Engineer: How does a nanobody grip a helical surface where aromatic and aliphatic side chains lie among charged ones? That is the problem at this site on NAD(P)H-dependent oxidoreductase subunit E from Bacillota.

The target sequence, possibly a single domain, is: MKIEICVGSSCTMMSAMNILDYFEDWAENMRERAEEAEVEIEEIEVIPIKCRRNCKGAYDASPVVYINGEIIENANNDKILEEIFKVYDFKGLM

The starting nanobody, numbered sequentially rather than by an antibody scheme, is: QVQLQESGGGLVQPGGSLRLSCAASGSISDFYLLGWYRQPPGKQREWVATIFRSGGAYYADSVKGRFAISRDNAKNTVYLQMNDLKPEDTAVYYCNAEDFSENSWGQGTQVTVSS

Computed backbone of the complex, before any changes:
Amino acid sequence: MKIEICVGSSCTMMSAMNILDYFEDWAENMRERAEEAEVEIEEIEVIPIKCRRNCKGAYDASPVVYINGEIIENANNDKILEEIFKVYDFKGLM
Amino acid sequence: QVQLQESGGGLVQPGGSLRLSCAASGSISDFYLLGWYRQPPGKQREWVATIFRSGGAYYADSVKGRFAISRDNAKNTVYLQMNDLKPEDTAVYYCNAEDFSENSWGQGTQVTVSS
């Protein structure tokens, strides 16, 4: 699973960096749970990306995150986690 | 770490209903996910239901349409309404609260569905 986080303007970058740090920590926690439980999980990639201009100058759309290429506008940790839950097989770790 | 305590388990006939409660010692609004899991006799623990802070609720296929998860933030309590119970629903039911740095489990409540 790819979690792509748009890092752009200083305002968007501040919010995006907090999201990036959170999901990097979340991904490591899932790997640690998987290792302890001796189960295999799908790889979790957390990737800072350049602005793809999908917000088209509308600051109301930021921060933008993509889950396997599907856009989340006005992203926060709650929205991102709920979308991850719909698409990721946690193998009983959550 | 929040303390969780389940209640409302018991013996019920097939087709019956039970409502499980999970009381938390602190604020449940701090957790991204609240959920119910169950461990059937001789089997591994399995996911049953999850509720997000948004109110979005999600269910295992085996319980969809029969079970309903809800939360009451003012009472720091999570509920599982179980309807149309089947013998396969016999398990110890556990409450869970997750914020990915803290993962808290209750001690479990027994649900037995038997004729």

Analyst: Every structure and outcome here is computed, and no affinity is measured. The binder's CDR2 faces the target helix bearing Asp78, Leu81, Glu82 and Phe85. CDR1 lies near target Asn77, while CDR3 reaches target Tyr22, Trp26, Arg33 and the terminal Met94.

Engineer: What does S54R do in CDR2?

Analyst: It ranks worse. Binder Ser54 hydrogen-bonds to target Glu82. Arginine makes that a salt bridge and lies against target Asp78 and Lys79. Crowding or the nearby lysine's charge may offset the new pairing.

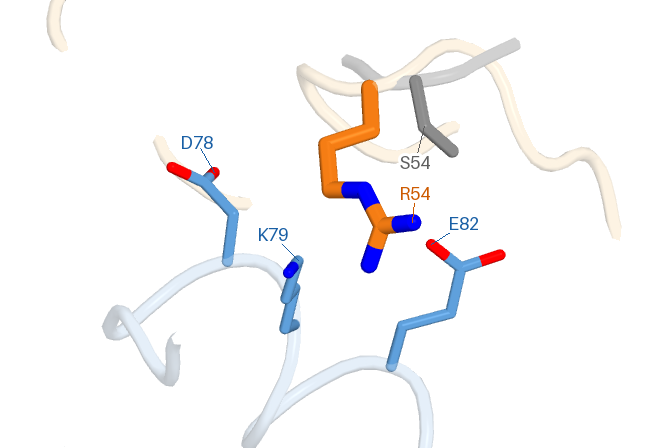
S54R near target Asp78, Lys79 and Glu82, with the old side chain gray, the new one orange and target residues blue. The close-ups each come from a single predicted structure, whose polar contacts are dashed; the text follows the consensus of the predictions, so the two can differ.

Engineer: And Y58K, in the same loop?

Analyst: Predicted affinity decreases sharply. Binder Tyr58 hydrogen-bonds to target Glu82 and rests against Glu82, Phe85 and Lys86. Lysine yields no reliable model of the complex, so I can only infer that the ring is missed.

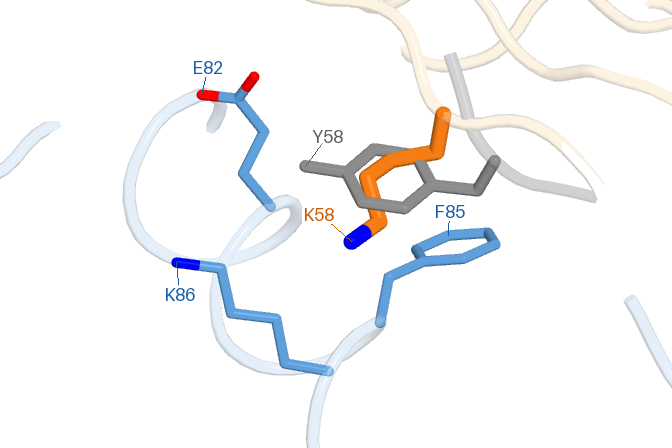
Y58K with target Glu82, Phe85 and Lys86.

Engineer: What about Y58V?

Analyst: It comes out behind in the prediction. Valine keeps only the contact with target Phe85, and binder Phe52 loses target Leu81. A short hydrophobic group seems to do just part of tyrosine's job.

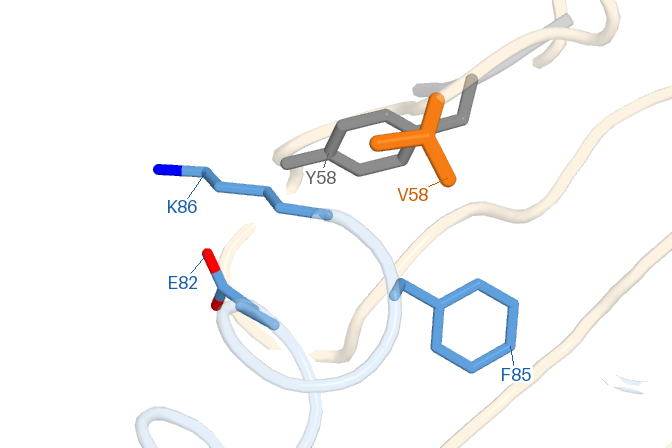
Y58V with target Glu82, Phe85 and Lys86.

Engineer: How does Y32E fare in CDR1?

Analyst: It ranks far worse. Binder Tyr32 touches target Tyr22, Asn77, Asp78 and Leu81, and hydrogen-bonds to Asn77. Glutamate's placement is uncertain, but an acid probably fits poorly between a leucine and an aspartate.

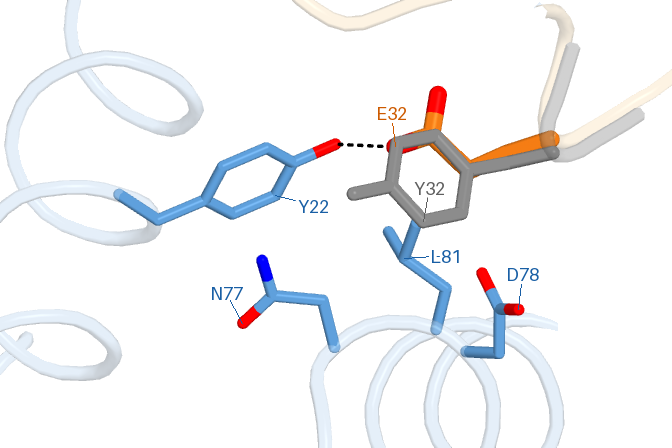
Y32E with target Tyr22, Asn77, Asp78 and Leu81.

Engineer: What happens with F100Y in CDR3?

Analyst: Predicted affinity decreases. Binder Phe100 nestles among target Tyr22, Trp26, Leu81 and Met94. The tyrosine variant has no dependable pose, though burying a hydroxyl in that greasy patch could be costly.

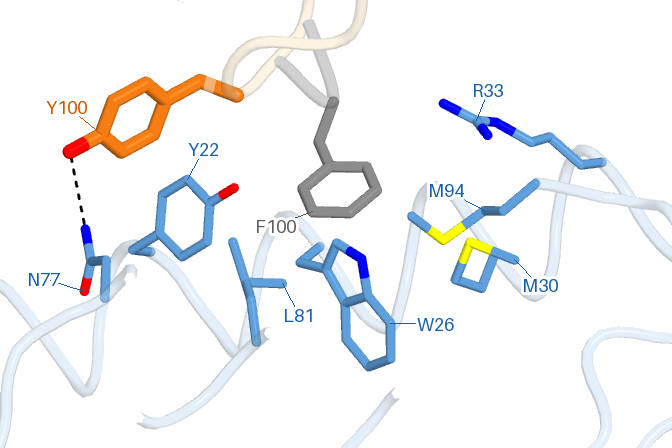
F100Y with target Tyr22, Trp26, Leu81, Met94 and neighbors.

Engineer: And F100V?

Analyst: That falls far behind in the prediction, also without a trustworthy pose. Valine may be too short to span the patch that phenylalanine covers.

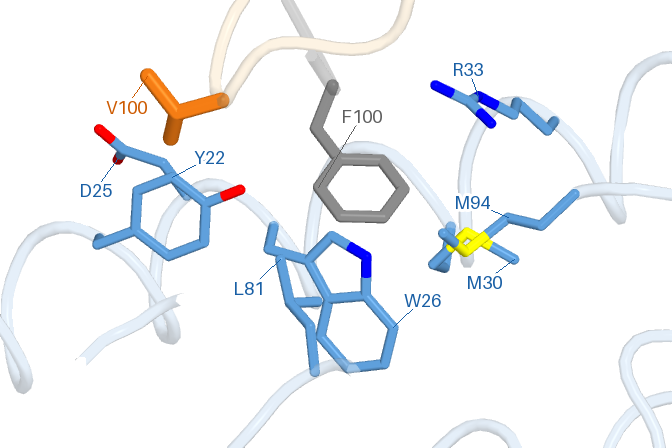
F100V with target Tyr22, Trp26, Leu81, Met94 and neighbors.

Engineer: What does N103L do?

Analyst: It ranks better and becomes the current lead. Binder Asn103 only grazes target Arg33, whereas leucine settles against target Met94. Binder Glu98 also gains contact with Met94, and framework Tyr37 with target Gly92. Closer packing around the target's tail is the likely benefit.

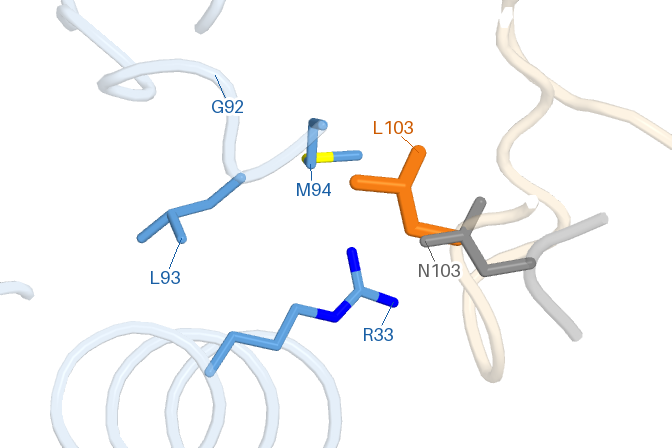
N103L with target Arg33, Gly92, Leu93 and Met94.

Engineer: On that design, what about Y32S+Y58L+E102D?

Analyst: Predicted affinity drops steeply. Binder Ser32 loses the hydrogen bond to target Asn77 and only skims its neighbors. Leu58 keeps target Phe85 and Lys86 but loses Glu82. Binder residue 102 hardly meets target Arg33 in either form. The lost tyrosines are plausible causes, but this trial cannot separate the mutations.

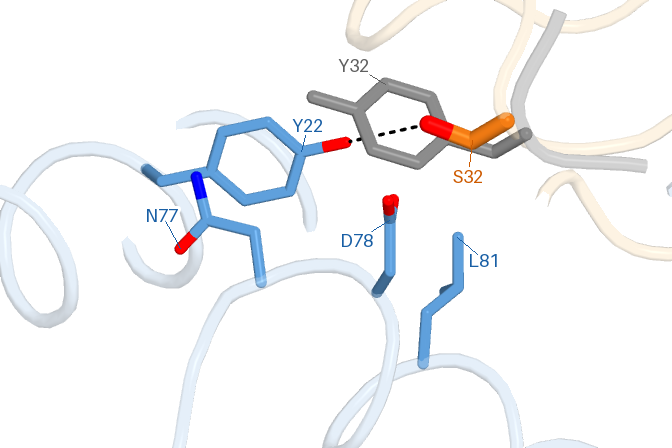
Y32S, one mutation in this trial, with target Tyr22, Asn77, Asp78 and Leu81.

Engineer: How does Y32E behave on the current lead?

Analyst: It again ranks far worse. Binder Glu32 hydrogen-bonds to target Tyr22 and touches Leu81, but loses Asn77 and sits close to the like charge of Asp78. That supports repulsion as part of the explanation.

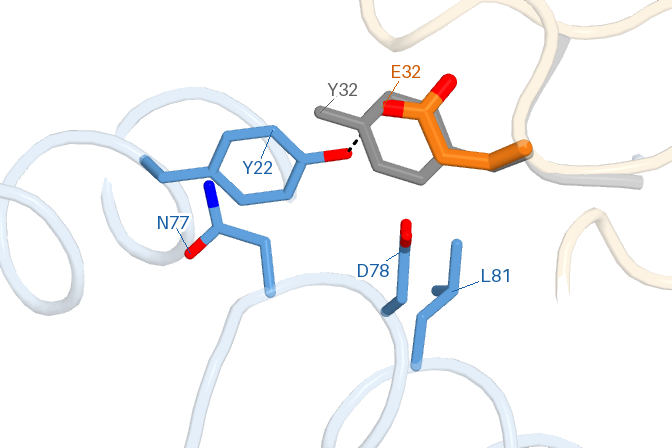
Y32E with target Tyr22, Asn77, Asp78 and Leu81.

Engineer: And Y32N+G56N+N96Y?

Analyst: The combination comes out far behind in the prediction. Binder Asn32 trades its contact with target Asn77 for hydrogen bonds to Tyr22 and Asp78. Asn56 adds one to target Glu82, and Tyr96 meets target Met94, but binder Tyr58 loses target Phe85. The new polar bonds may not repay the lost packing, though no mutation is isolated.

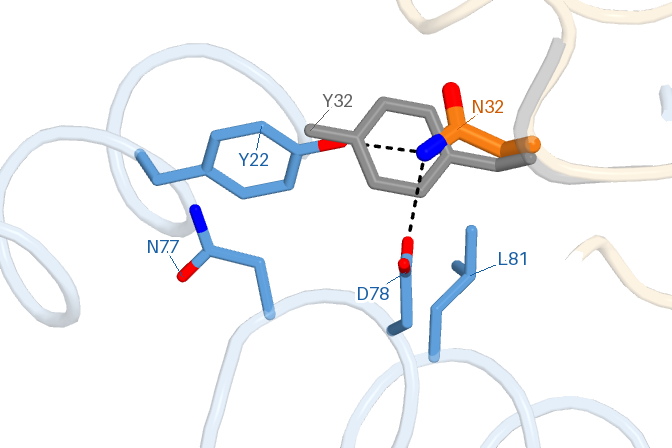
Y32N, one mutation in this trial, with target Tyr22, Asn77, Asp78 and Leu81.

Engineer: What about E98A in CDR3?

Analyst: Predicted affinity increases, making this the current lead. Alanine gives up the salt bridge to target Arg33 but still touches Met94. Binder Phe100 gains target Asn77 and Met94, and binder Leu33 gains target Phe90, while Tyr37 loses its hydrogen bond to the Met94 backbone. Perhaps the smaller residue lets the loop seat more snugly.

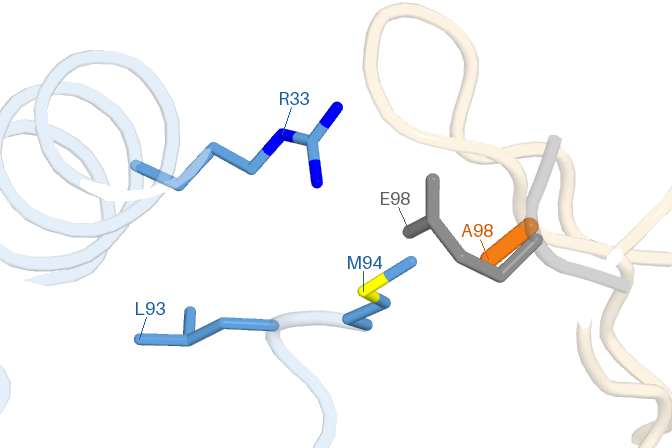
E98A with target Arg33, Leu93 and Met94.

Engineer: How does F52L+Y58N+F100I do?

Analyst: It ranks far worse. The mutations remove the binder's rings from target Leu81, Glu82 and Phe85 and from the Trp26 patch. No convincing complex emerges, so the loss cannot be apportioned.

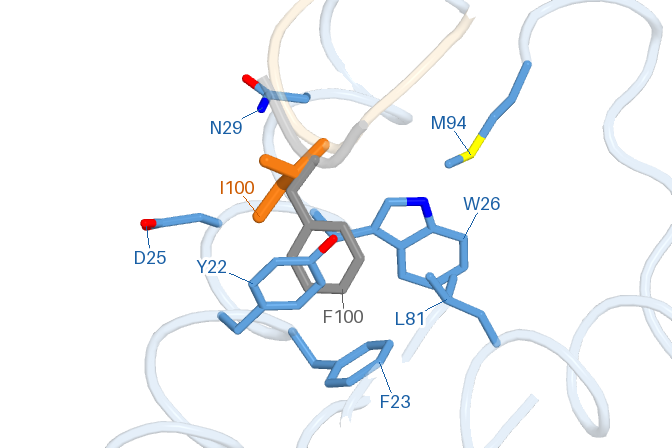
F100I, one mutation in this trial, with target Tyr22, Phe23, Trp26, Leu81 and neighbors.

Engineer: And R53S+F100L+L103A?

Analyst: That comes out behind in the prediction. Binder Ser53 has a hydrogen bond to target Asp78 in place of a salt bridge. Leu100 keeps target Tyr22, Phe23, Trp26, Asn77 and Leu81, but loses Met94 and a backbone hydrogen bond to Asn29. Ala103 scarcely reaches target Leu93 and Met94. Any of these could contribute.

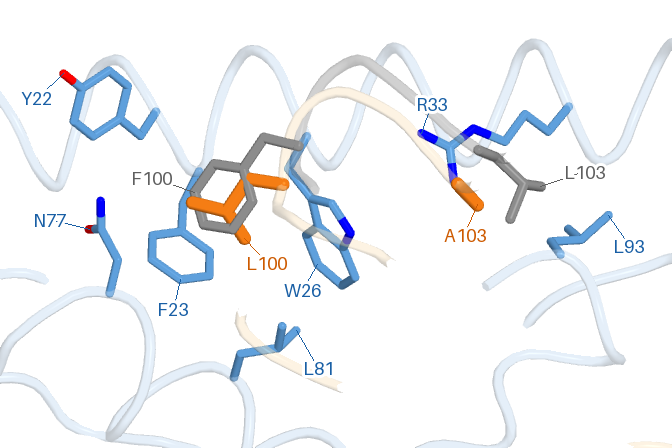
F100L and L103A with target Tyr22, Phe23, Trp26, Leu81, Leu93 and neighbors.

Engineer: What does D99G do?

Analyst: The ranking is essentially unchanged, so the current lead stays. Both aspartate and glycine merely brush target Arg33 and Met94. Binder Tyr37 regains its bond to the Met94 backbone while some packing on the tail disappears, and these may cancel.

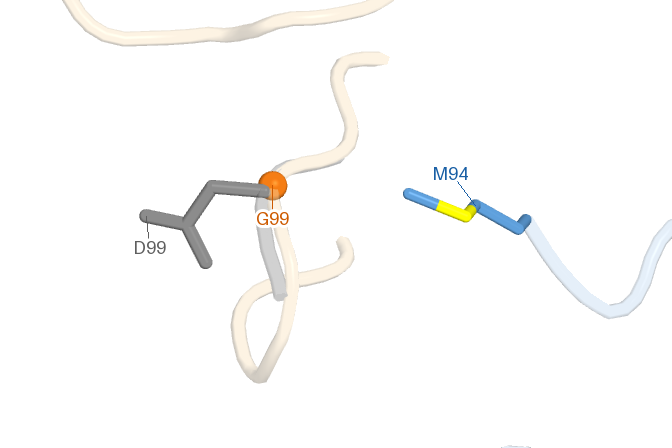
D99G with target Met94.

Engineer: What about Y58N alone?

Analyst: Predicted affinity decreases greatly. Asparagine keeps target Phe85 but loses Glu82 and Lys86, and binder Phe52 loses target Leu81. This mutation is enough for a large drop, and it suggests that the position needs tyrosine's reach and ring, beyond simple polarity.

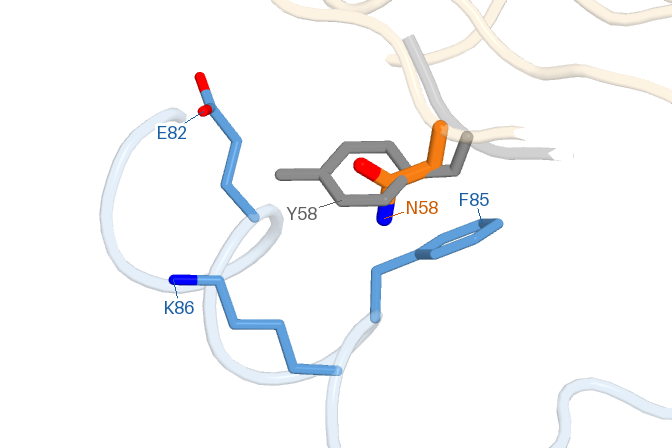
Y58N with target Glu82, Phe85 and Lys86.

Engineer: How does Y32M+F100L+L103N fare?

Analyst: It ranks better and becomes the current lead. Binder Met32 loses the hydrogen bond but still lies against target Asn77, Asp78 and Leu81. Leu100 covers the Trp26 patch, though not Met94. The restored Asn103 now touches target Met94 and hydrogen-bonds to the Leu93 backbone, and Tyr37 bonds to the Met94 backbone again. Credit belongs to the set, especially as F100L also appears in a combination that ranks worse.

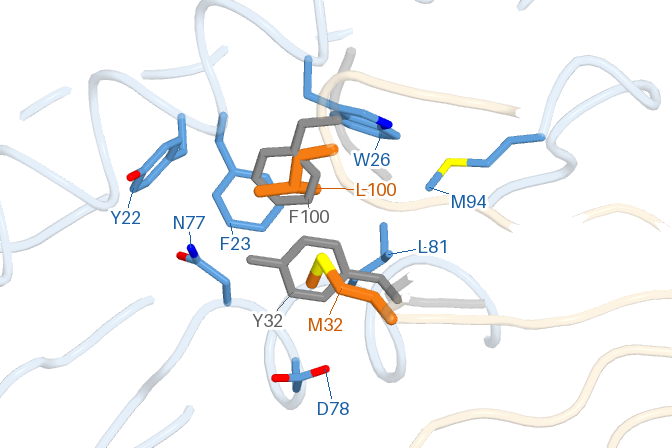
F100L and Y32M with target Tyr22, Phe23, Trp26, Asn77, Asp78, Leu81 and Met94.

Engineer: And F52Y?

Analyst: It lands far behind in the prediction. Binder Phe52 sits against target Leu81, Glu82 and Phe85. Tyrosine gives no credible pose, so the cause is uncertain, but its hydroxyl may lack room or a partner.

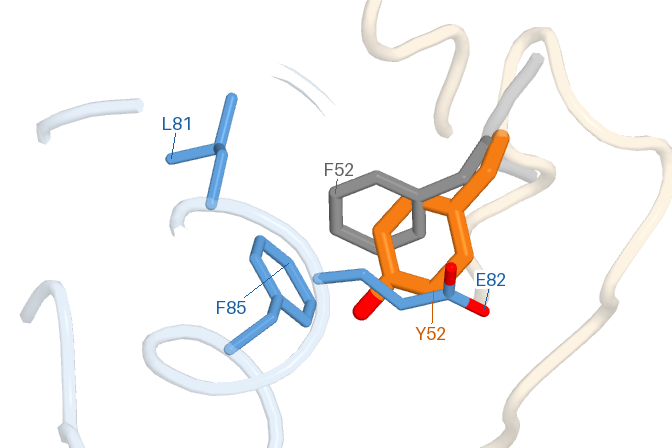
F52Y with target Leu81, Glu82 and Phe85.

Engineer: Which design is best overall?

Analyst: The one carrying Y32M+E98A+F100L, with position 103 back at asparagine. It ranks far better than the start, and its interface is predicted with confidence.

Its sequence is: QVQLQESGGGLVQPGGSLRLSCAASGSISDFMLLGWYRQPPGKQREWVATIFRSGGAYYADSVKGRFAISRDNAKNTVYLQMNDLKPEDTAVYYCNAADLSENSWGQGTQVTVSS

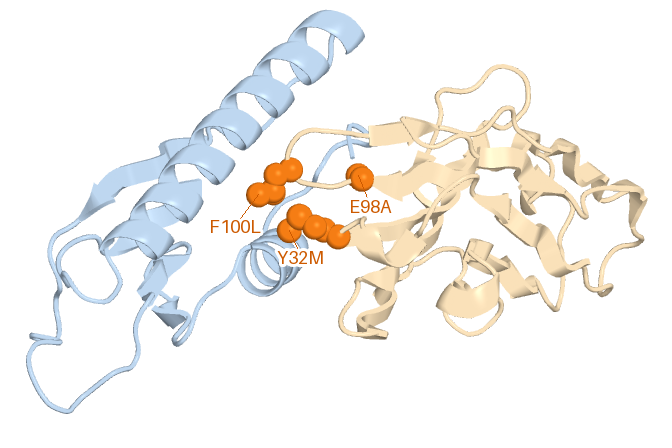
The final complex, with the target pale blue, the binder pale orange and side chains that differ from the start as orange spheres.

Engineer: What does this target want from a binder?

Analyst: The predictions favor binder Phe52 and Tyr58 against the helix bearing target Glu82 and Phe85, with binder Arg53 and Ser54 as polar partners for target Asp78 and Glu82. Binder position 32 suits a large, uncharged side chain, tyrosine or methionine, over target Leu81. Position 100 suits phenylalanine or, in the final combination, leucine against target Tyr22, Phe23 and Trp26. Near the target's tail, alanine is favored over glutamate at binder 98, and leucine or asparagine can serve at 103, depending on the surrounding residues.

The predictions argue against an acid at binder 32, arginine at 54, lysine or shorter residues at 58, valine at 100, and an added hydroxyl at 52 or 100. They generally favor preserving close packing over adding polar bonds.